# A helical minibinder against the bacterial repressor CsiR

Target, the HTH-type transcriptional repressor CsiR: MVQSLTDKPKPQRSAVVPPKAASSPPKAANGLAVASASTLTDRAYREIEEAIVTLRLKPGDILSEQMLAAATGIGRTPIREALQRLAIEGLVTILPRKGILVSEINPRSQLLVFEVRRELERMLCRNGADRATKEQRAQALQIAKSIERAAQQNDDMAFMRLDRELNQLILDVGHNEYATRALKLTQGLSRRFWYQHYRVAADLPLCARLHAAQSRAIGEGNSKGAAEATDKLMDYMESFARATVTV

Starting binder, 63 residues: GAEEVKRELIRRMRRYIREAPNDPVHQELKAQVRRVIGALESQDFTVEELREIGRWFESVEAQ

Computed backbone of the complex, before any changes:
Amino acid sequence: MVQSLTDKPKPQRSAVVPPKAASSPPKAANGLAVASASTLTDRAYREIEEAIVTLRLKPGDILSEQMLAAATGIGRTPIREALQRLAIEGLVTILPRKGILVSEINPRSQLLVFEVRRELERMLCRNGADRATKEQRAQALQIAKSIERAAQQNDDMAFMRLDRELNQLILDVGHNEYATRALKLTQGLSRRFWYQHYRVAADLPLCARLHAAQSRAIGEGNSKGAAEATDKLMDYMESFARATVTV
Amino acid sequence: GAEEVKRELIRRMRRYIREAPNDPVHQELKAQVRRVIGALESQDFTVEELREIGRWFESVEAQ
Repeated sequence: MVQSLTDKPKPQRSAVVPPKAASSPPKAANGLAVASASTLTDRAYREIEEAIVTLRLKPGDILSEQMLAAATGIGRTPIREALQRLAIEGLVTILPRKGILVSEINPRSQLLVFEVRRELERMLCRNGADRATKEQRAQALQIAKSIERAAQQNDDMAFMRLDRELNQLILDVGHNEYATRALKLTQGLSRRFWYQHYRVAADLPLCARLHAAQSRAIGEGNSKGAAEATDKLMDYMESFARATVTV
Repeated sequence: GAEEVKRELIRRMRRYIREAPNDPVHQELKAQVRRVIGALESQDFTVEELREIGRWFESVEAQ
């Protein structure tokens, strides 16, 4: 059974513009036939990750590489590469010839994840506010505005995509390869956990405003404010996680 | 072989569904386990794949 990974289970977006492309273009040797393997891998990764964190591909689903290739329109090699990245990030388990098993949601682990995230994100955001380039500051301010708009519109799909963009910005401005590796192990799991429970246990407008404050502090070069915004966001995330296990 | 491993894995998964708590967290985990049982009953898997599914299930059991 082949299903498009871009189908949403509910109408969530209204006017969200796709995130801008941040990667270098492929070499100009052959523009049509050389949408590079890394570009196709990145697209496959984004489409499959989004489907997993938004629960279109559910925990416990077993999916073949052939089905994922058909659903995305992307060849098997980029699909396999994307799945390896998702496996490293804990979102899938590789089944050698069958494809993948979508990983379980583990509520107990989220509180432990937030302890690590708090320390690493605080450091990266503080340093990033001091170190961001002019272009990165403009990006941070734009993300903050877009996240605030998503909150006003109660648009959870826009929020999820902007959250990914903000996560990447924080890693980029932080310039710490080891913190980057540690955080990437947790981001998809936390995003999916939030998406599964936010309608019952969370306040999307508040969640989005806290993310916007984090991004805005980076854009304004406010290192102390970036650290404080990160702590407030982590306090909210911990409170959200505790509420989901008591409901 | 593979059929024996699959049968034992399904038996353990069904025991989990019967015996694990019924709070909302475990209800969600049980739903995930039921989906995997459905796949195990409808498809063929190698022993290596069944071992990976078994590791997945151990993670579910550990919560």

The site on CsiR centered on short strands and their adjoining loops, spanning K58 to I62 and T93 to N106, with helical residues P107, R108 and Q196 to one side. The binder met it with helix 2, helix 3 and the loop between them. All structures and binding changes described here came from computation, and none was checked by experiment.

Each design was made from, and compared with, the best one so far, called the template. Substitutions always refer to the binder.

## Polar side chains of helices 2 and 3

Consider E52->D. Relative to the template, here the starting binder, predicted affinity was lowered. The helix 3 glutamate had only grazed target T93, I94 and L95, and with aspartate the binder could not be placed reliably. Such light contacts explained little, though a shorter side chain may have held its charge awkwardly close to a partly nonpolar strand.

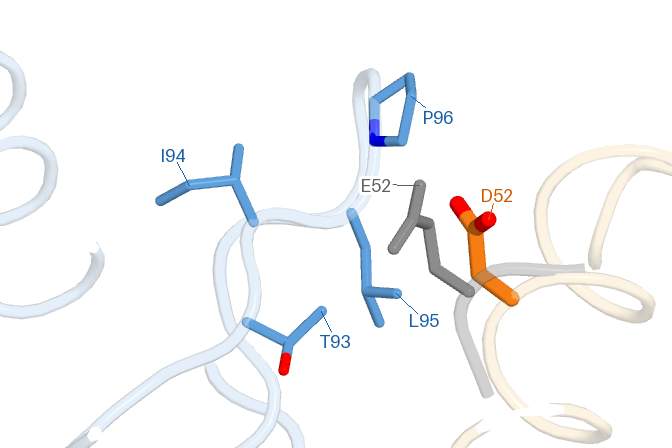
E52->D beside target T93, I94, L95 and P96, with the old side chain gray, the new one orange and target residues blue. Here and below, any dashes link polar atoms that lie close in one sampled model; the text follows the consensus of the predictions, so the two can differ.

According to the prediction, the E49->R variant bound far worse than the template. E49, on helix 3, had rested against target L95 and K98 and hydrogen-bonded to the backbone of R97 and K98. The variant had no dependable binding mode. Arginine cannot accept hydrogen bonds from backbone amides as a carboxylate does, and it probably also suffered from facing a positively charged turn.

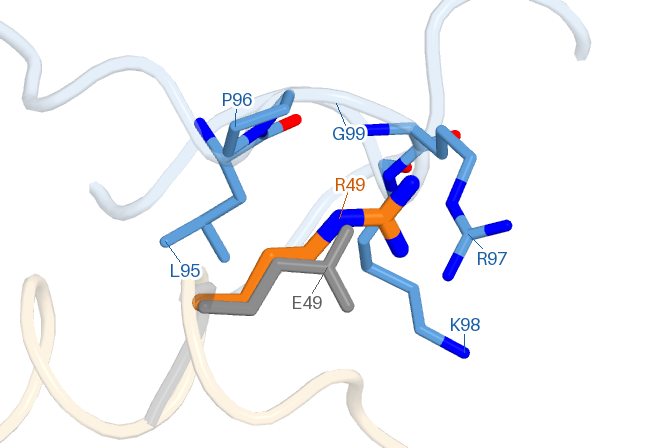
E49->R, overlaid on the template's pose, with target L95 through G99.

What Q32->R did to computed binding was weaken it. The helix 2 glutamine had lain against target P59 and E104 and hydrogen-bonded to the I105 backbone. Arginine might seem a natural partner for E104, but the position of the binder became uncertain. Glutamine's length and neutral amide probably suited that backbone better.

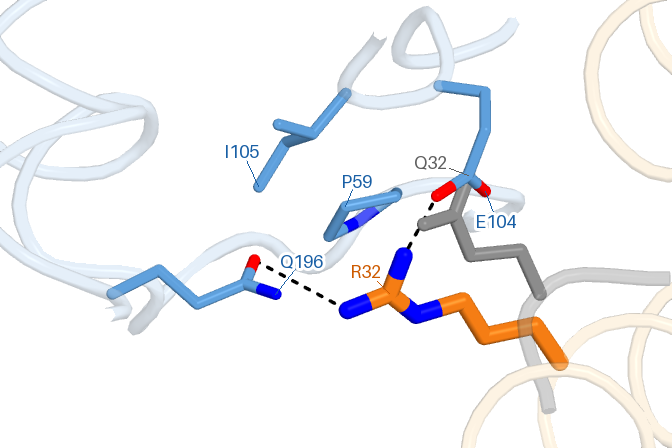
Q32->R among target P59, E104, I105 and Q196.

According to the structural model, E48->R left binding essentially unaffected. This helix 3 position went from brushing target P96 to lying against it. Tolerance of a charge reversal suggested a peripheral site, unlike neighboring position 49. The starting binder remained the template.

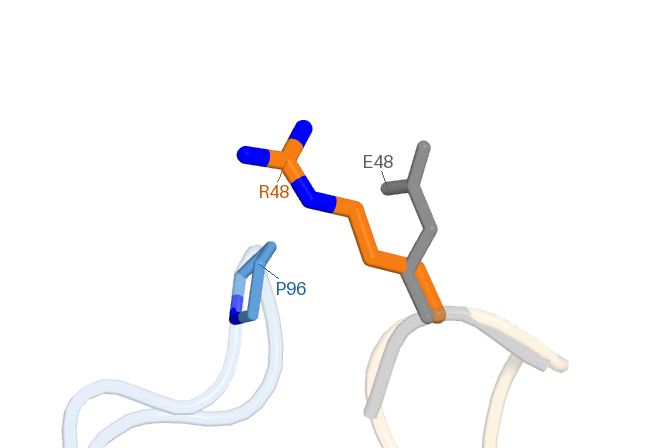
E48->R next to target P96.

## Helix 3 over the L101 to E104 stretch

The predicted outcome of W56->F was a gain in binding. Tryptophan had contacted target L101 and E104, and phenylalanine kept both while adding G60 and S103. Further along, binder S59 settled against target E104, and binder Q63 formed backbone hydrogen bonds with target R108. The smaller ring may have let helix 3 seat more closely, outweighing the loss of binder Q43's hydrogen bond to target K98 and binder I53's contact with target L95. This design became the template.

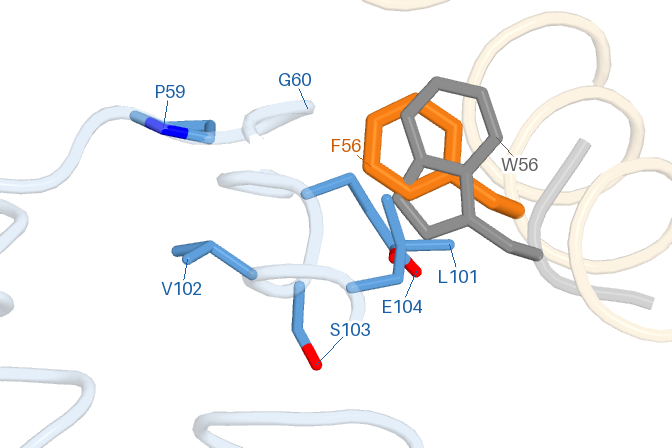
W56->F with target P59, G60 and L101 through E104.

## Helix 2 and the contacts at the R97 turn

R35->F, applied to this template, yielded a far looser binder in the prediction. The helix 2 arginine had lain along target K58 and hydrogen-bonded to the P59 backbone. A phenyl ring has no donor for that carbonyl, which may be why no trustworthy complex emerged.

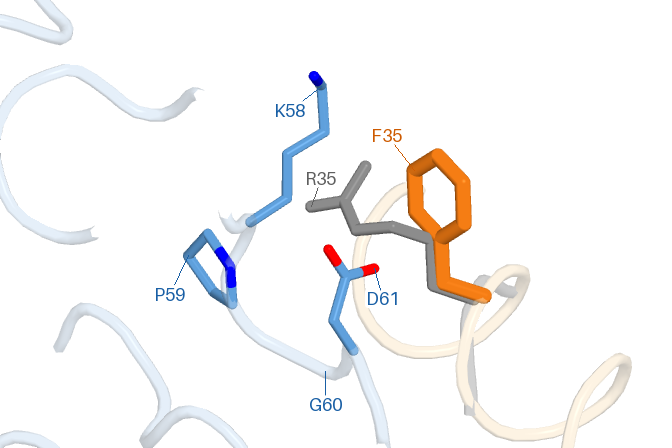
R35->F, overlaid on the template's pose, with target K58 through D61.

Consider E28->I + E49->K. Predicted affinity fell far below the template's, and the binding mode was left unresolved. E28, on helix 2, had touched and hydrogen-bonded to target Q196, a bond isoleucine cannot make. In this template, E49 had a salt bridge to target R97 as well as its backbone hydrogen bonds. Lysine there echoed the earlier arginine result, but the two substitutions could not be weighed separately.

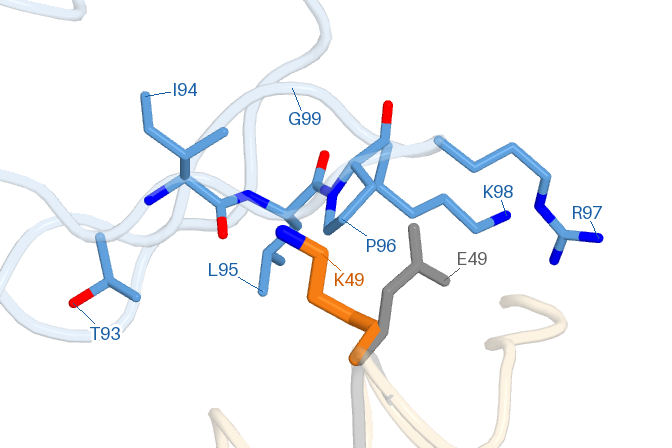
The E49->K substitution, overlaid on the template's pose, with target T93 through G99.

According to the prediction, the A39->I variant bound much more weakly than the template. The helix 2 alanine had sat against target I62, and isoleucine left the model without a reliable arrangement. The gap probably had room for a methyl group but not for a bulky, branched side chain, however well two isoleucines match chemically.

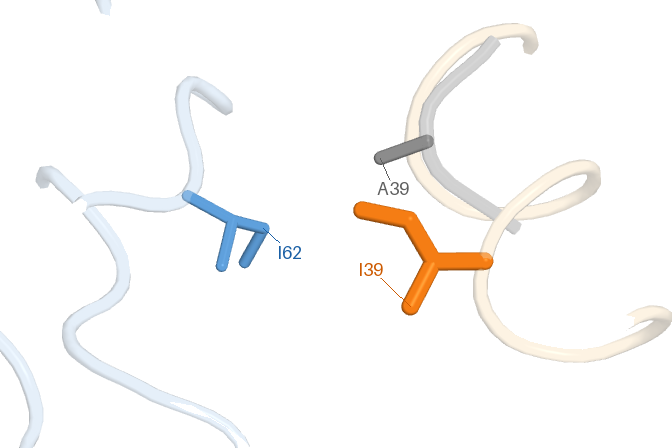
A39->I facing target I62.

What R35->K + D44->P did to modelled binding was weaken it sharply, and no convincing complex was found. Lysine kept the charge of R35 but lacked the reach and geometry with which arginine had bonded to the target P59 backbone. D44, in the connecting loop, had used its own backbone to hydrogen-bond with target R97 and K98. Proline removes a backbone donor and constrains a loop, so either substitution could have been responsible.

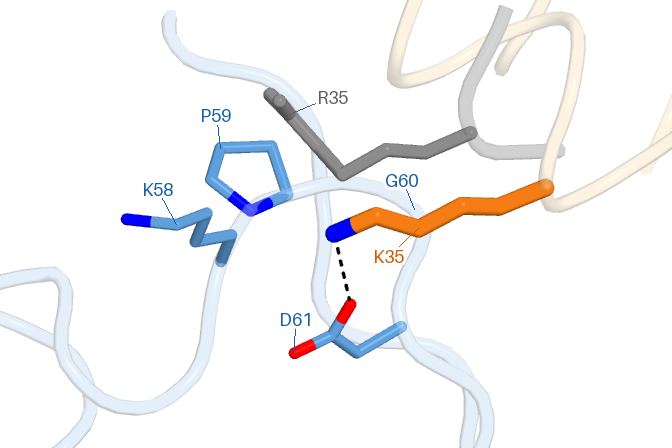
The R35->K substitution with target K58, P59, G60 and D61.

## The T93 to L95 strand and the V247 edge

According to the structural model, D23->M + E52->I greatly increased binding. By now E52 lay against target T93 and L95, and isoleucine kept those contacts with a nonpolar side chain. In the loop before helix 2, D23 had contacted target V247, whereas methionine only skimmed T246 and V247. Binder A62 also gained a backbone hydrogen bond to target R108, and binder Q63 reached target P107.

Removing a charge from beside L95 was a plausible explanation, consistent with the earlier aspartate result, but neither substitution was tested alone. Both were carried into the new template.

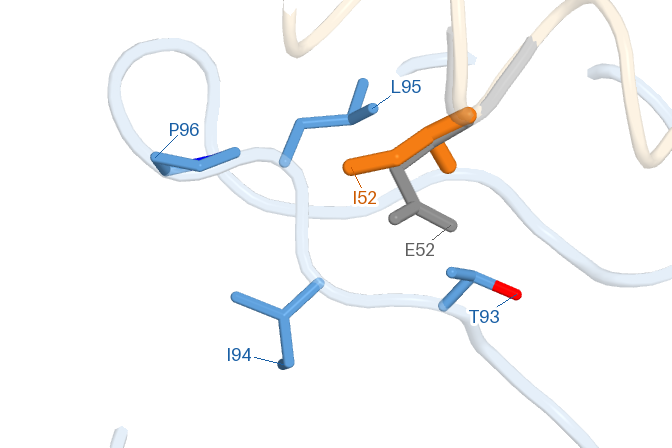
The E52->I substitution against target T93, I94, L95 and P96.

The computed outcome of P24->A was no real change in binding. At the start of helix 2, alanine touched target V247 as proline had, so the ring appeared dispensable. Binder S59 lost a hydrogen bond to target N106 at no evident cost. The template kept its proline.

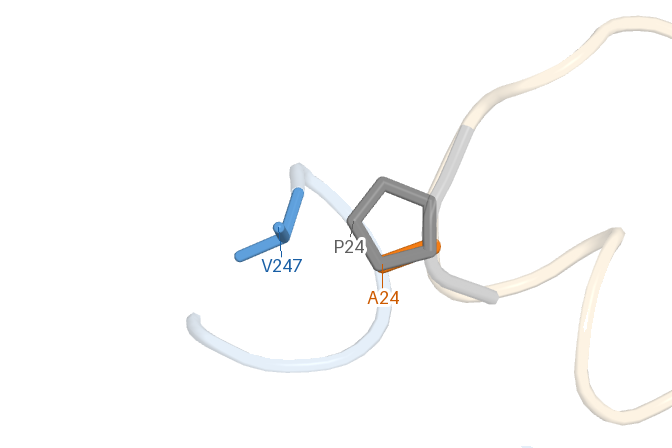
P24->A beside target V247.

## The connecting loop and the flanks of I62

F45->W, applied to the template, yielded a looser predicted binder. Tryptophan kept this loop position's contacts with target I62 and K98, but binder A39 lost touch with target I62. The larger ring may have propped helix 2 away from the strand.

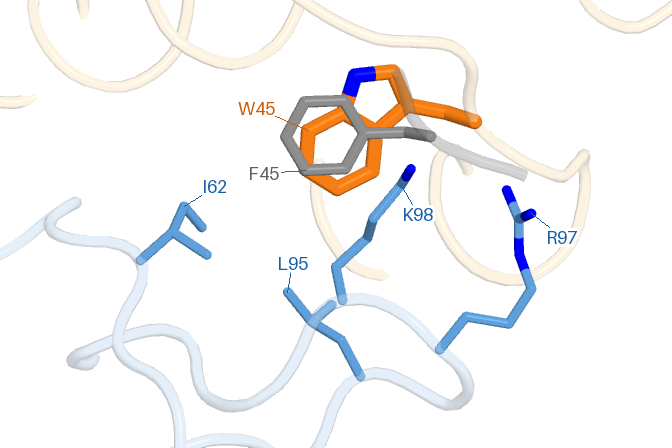
F45->W with target I62, L95, R97 and K98.

Consider R35->K + I53->W. Relative to the template, expected affinity dropped steeply, and the binder's placement was doubtful. I53, on helix 3, had been just within reach of target I62, L95 and L101, and tryptophan may have overfilled that space. Lysine again replaced the arginine that bonded to the target P59 backbone, so the loss could not be assigned to either substitution.

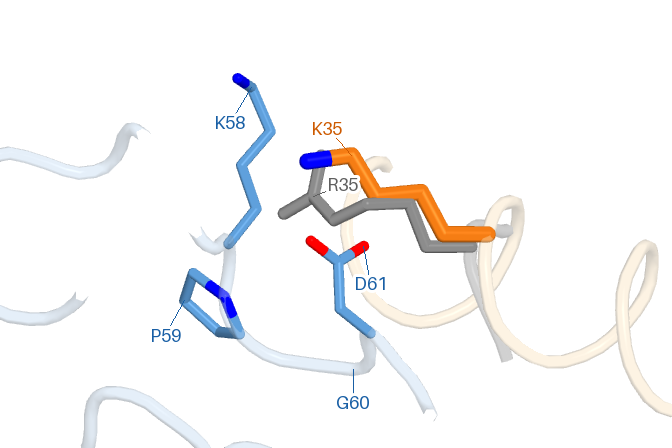
The R35->K substitution, overlaid on the template's pose, with target K58 through D61.

According to the prediction, the F45->L + V60->K variant bound worse than the template. F45 had covered target I62 and K98, and binder V60, on helix 3, had contacted target E104. The variant adopted a different pose, with leucine grazing target Q66 and A70 and lysine forming a salt bridge to target E47. That new ion pair evidently did not make up for leaving the original arrangement, and which substitution drove the move was unclear.

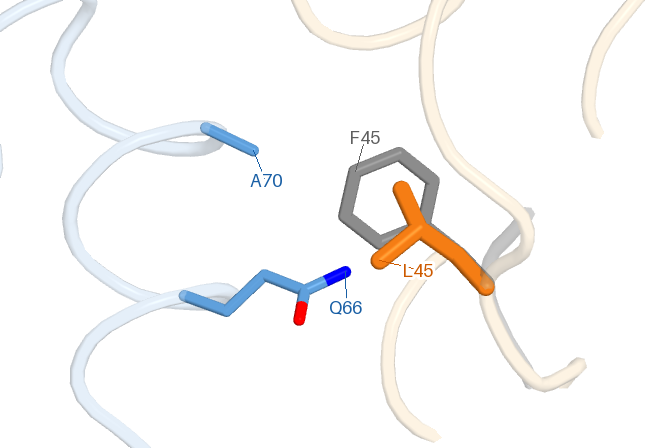
The F45->L substitution near target Q66 and A70, with the old binder overlaid on the variant's pose.

## Along helix 2

What P24->N did to predicted binding was weaken it. Proline's contact with target V247 disappeared, asparagine found no consistent partner, and the binder took another pose. Since alanine had been tolerated, this edge may have preferred a small nonpolar residue, though so peripheral a contact hardly explained the whole shift.

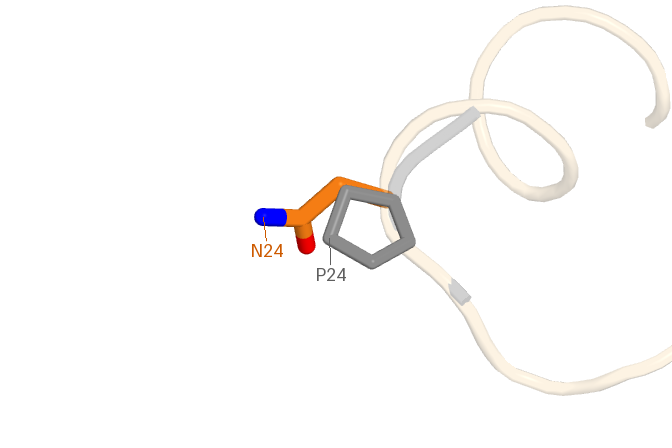
P24->N, with the old binder overlaid on the variant's pose and no target residue near enough to draw.

According to the structural model, R35->G greatly decreased binding. Glycine retained neither the contact with target K58 nor the hydrogen bond to the P59 backbone. Across the interface, binder S59 and A62 lost their bonds to target N106 and R108. Glycine can also loosen a helix, but together with the phenylalanine and lysine designs, this pointed to a need for arginine's long, hydrogen-bonding side chain.

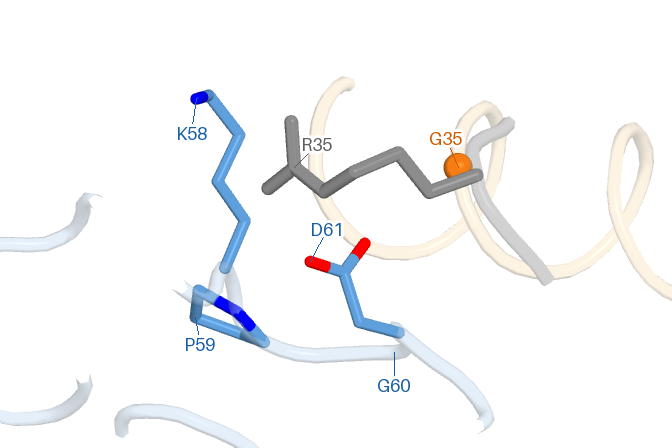
R35->G with target K58, P59, G60 and D61.

The modelled outcome of V36->M + I52->V was a large loss of binding. V36 had rested on target G60, whereas the longer methionine reached to L101 instead. Valine at 52 still contacted target T93 and L95. Binder S59, V60 and A62 lost their contacts with target N106, E104 and R108, respectively. Added bulk at 36 may have displaced helix 3, or reduced bulk at 52 may have supported it less well, and the design did not distinguish the two.

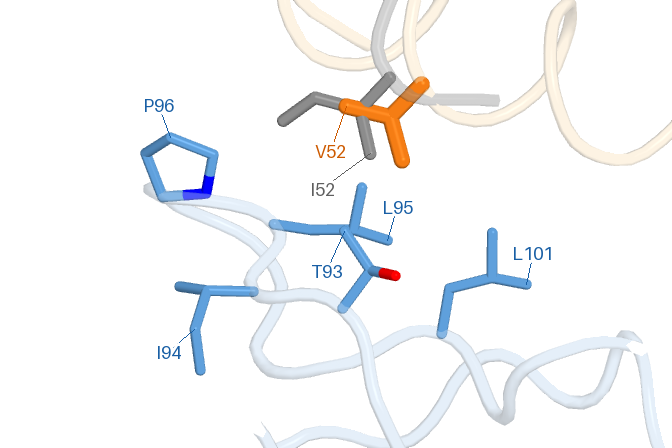
The I52->V substitution with target T93 through P96 and L101.

V36->P, applied to the template, yielded a tighter binder in the prediction. Proline kept the contact with target G60 and added I62, while binder R35 also came against G60. The hydrogen bond from binder S59 to target N106 was lost. Proline usually disrupts the middle of a helix, but here its compact ring, or a small bend, may have brought helix 2 closer to the strand. The substitution was kept.

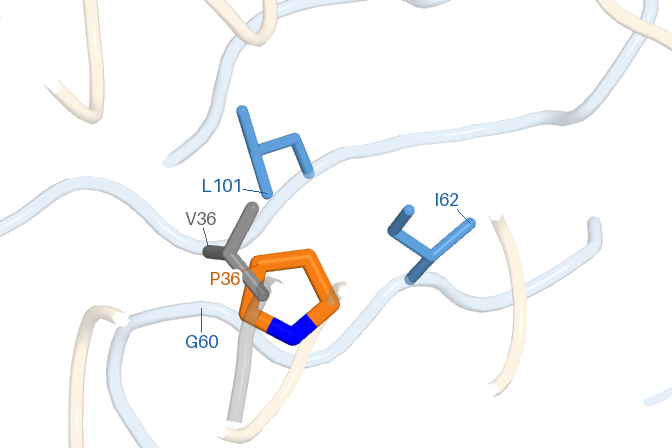
V36->P against target G60, I62 and L101.

## The assembled interface

The best design overall carried D23->M + V36->P + E52->I + W56->F. It was predicted to bind far better than the starting binder, with a confidently modelled interface.

Final binder: GAEEVKRELIRRMRRYIREAPNMPVHQELKAQVRRPIGALESQDFTVEELRIIGRFFESVEAQ

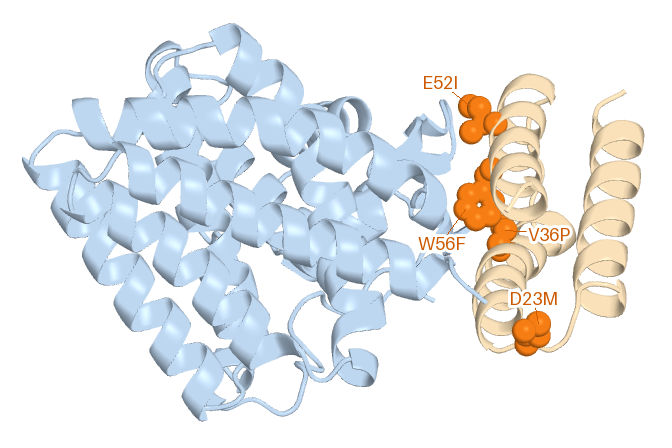
The final complex, with the target pale blue, the binder pale orange and side chains that differ from the start shown as orange spheres.

The predictions favored a binder that reached CsiR's exposed backbone with specific polar side chains: R35 for target P59, Q32 for target I105, and E49 for the basic turn at target R97 and K98. Binder E28 at target Q196 and the D44 backbone at that turn supported the interface, although neither was varied alone.

Between those anchors, the models preferred closely fitted nonpolar residues. These were proline at 36 over target G60 and I62, alanine at 39 and phenylalanine at 45 against target I62, and phenylalanine at 56 by target G60 and L101. Isoleucine at 52, against target T93 and L95, was favored in combination with methionine at 23. At the rim, position 48 accepted either charge, and position 24 accepted proline or alanine.

The predictions argued against replacing R35, placing a positive charge at 32 or 49, or using aspartate at 52 or asparagine at 24. They also disfavored extra bulk in the nonpolar center, particularly isoleucine at 39 and tryptophan at 45 or 56.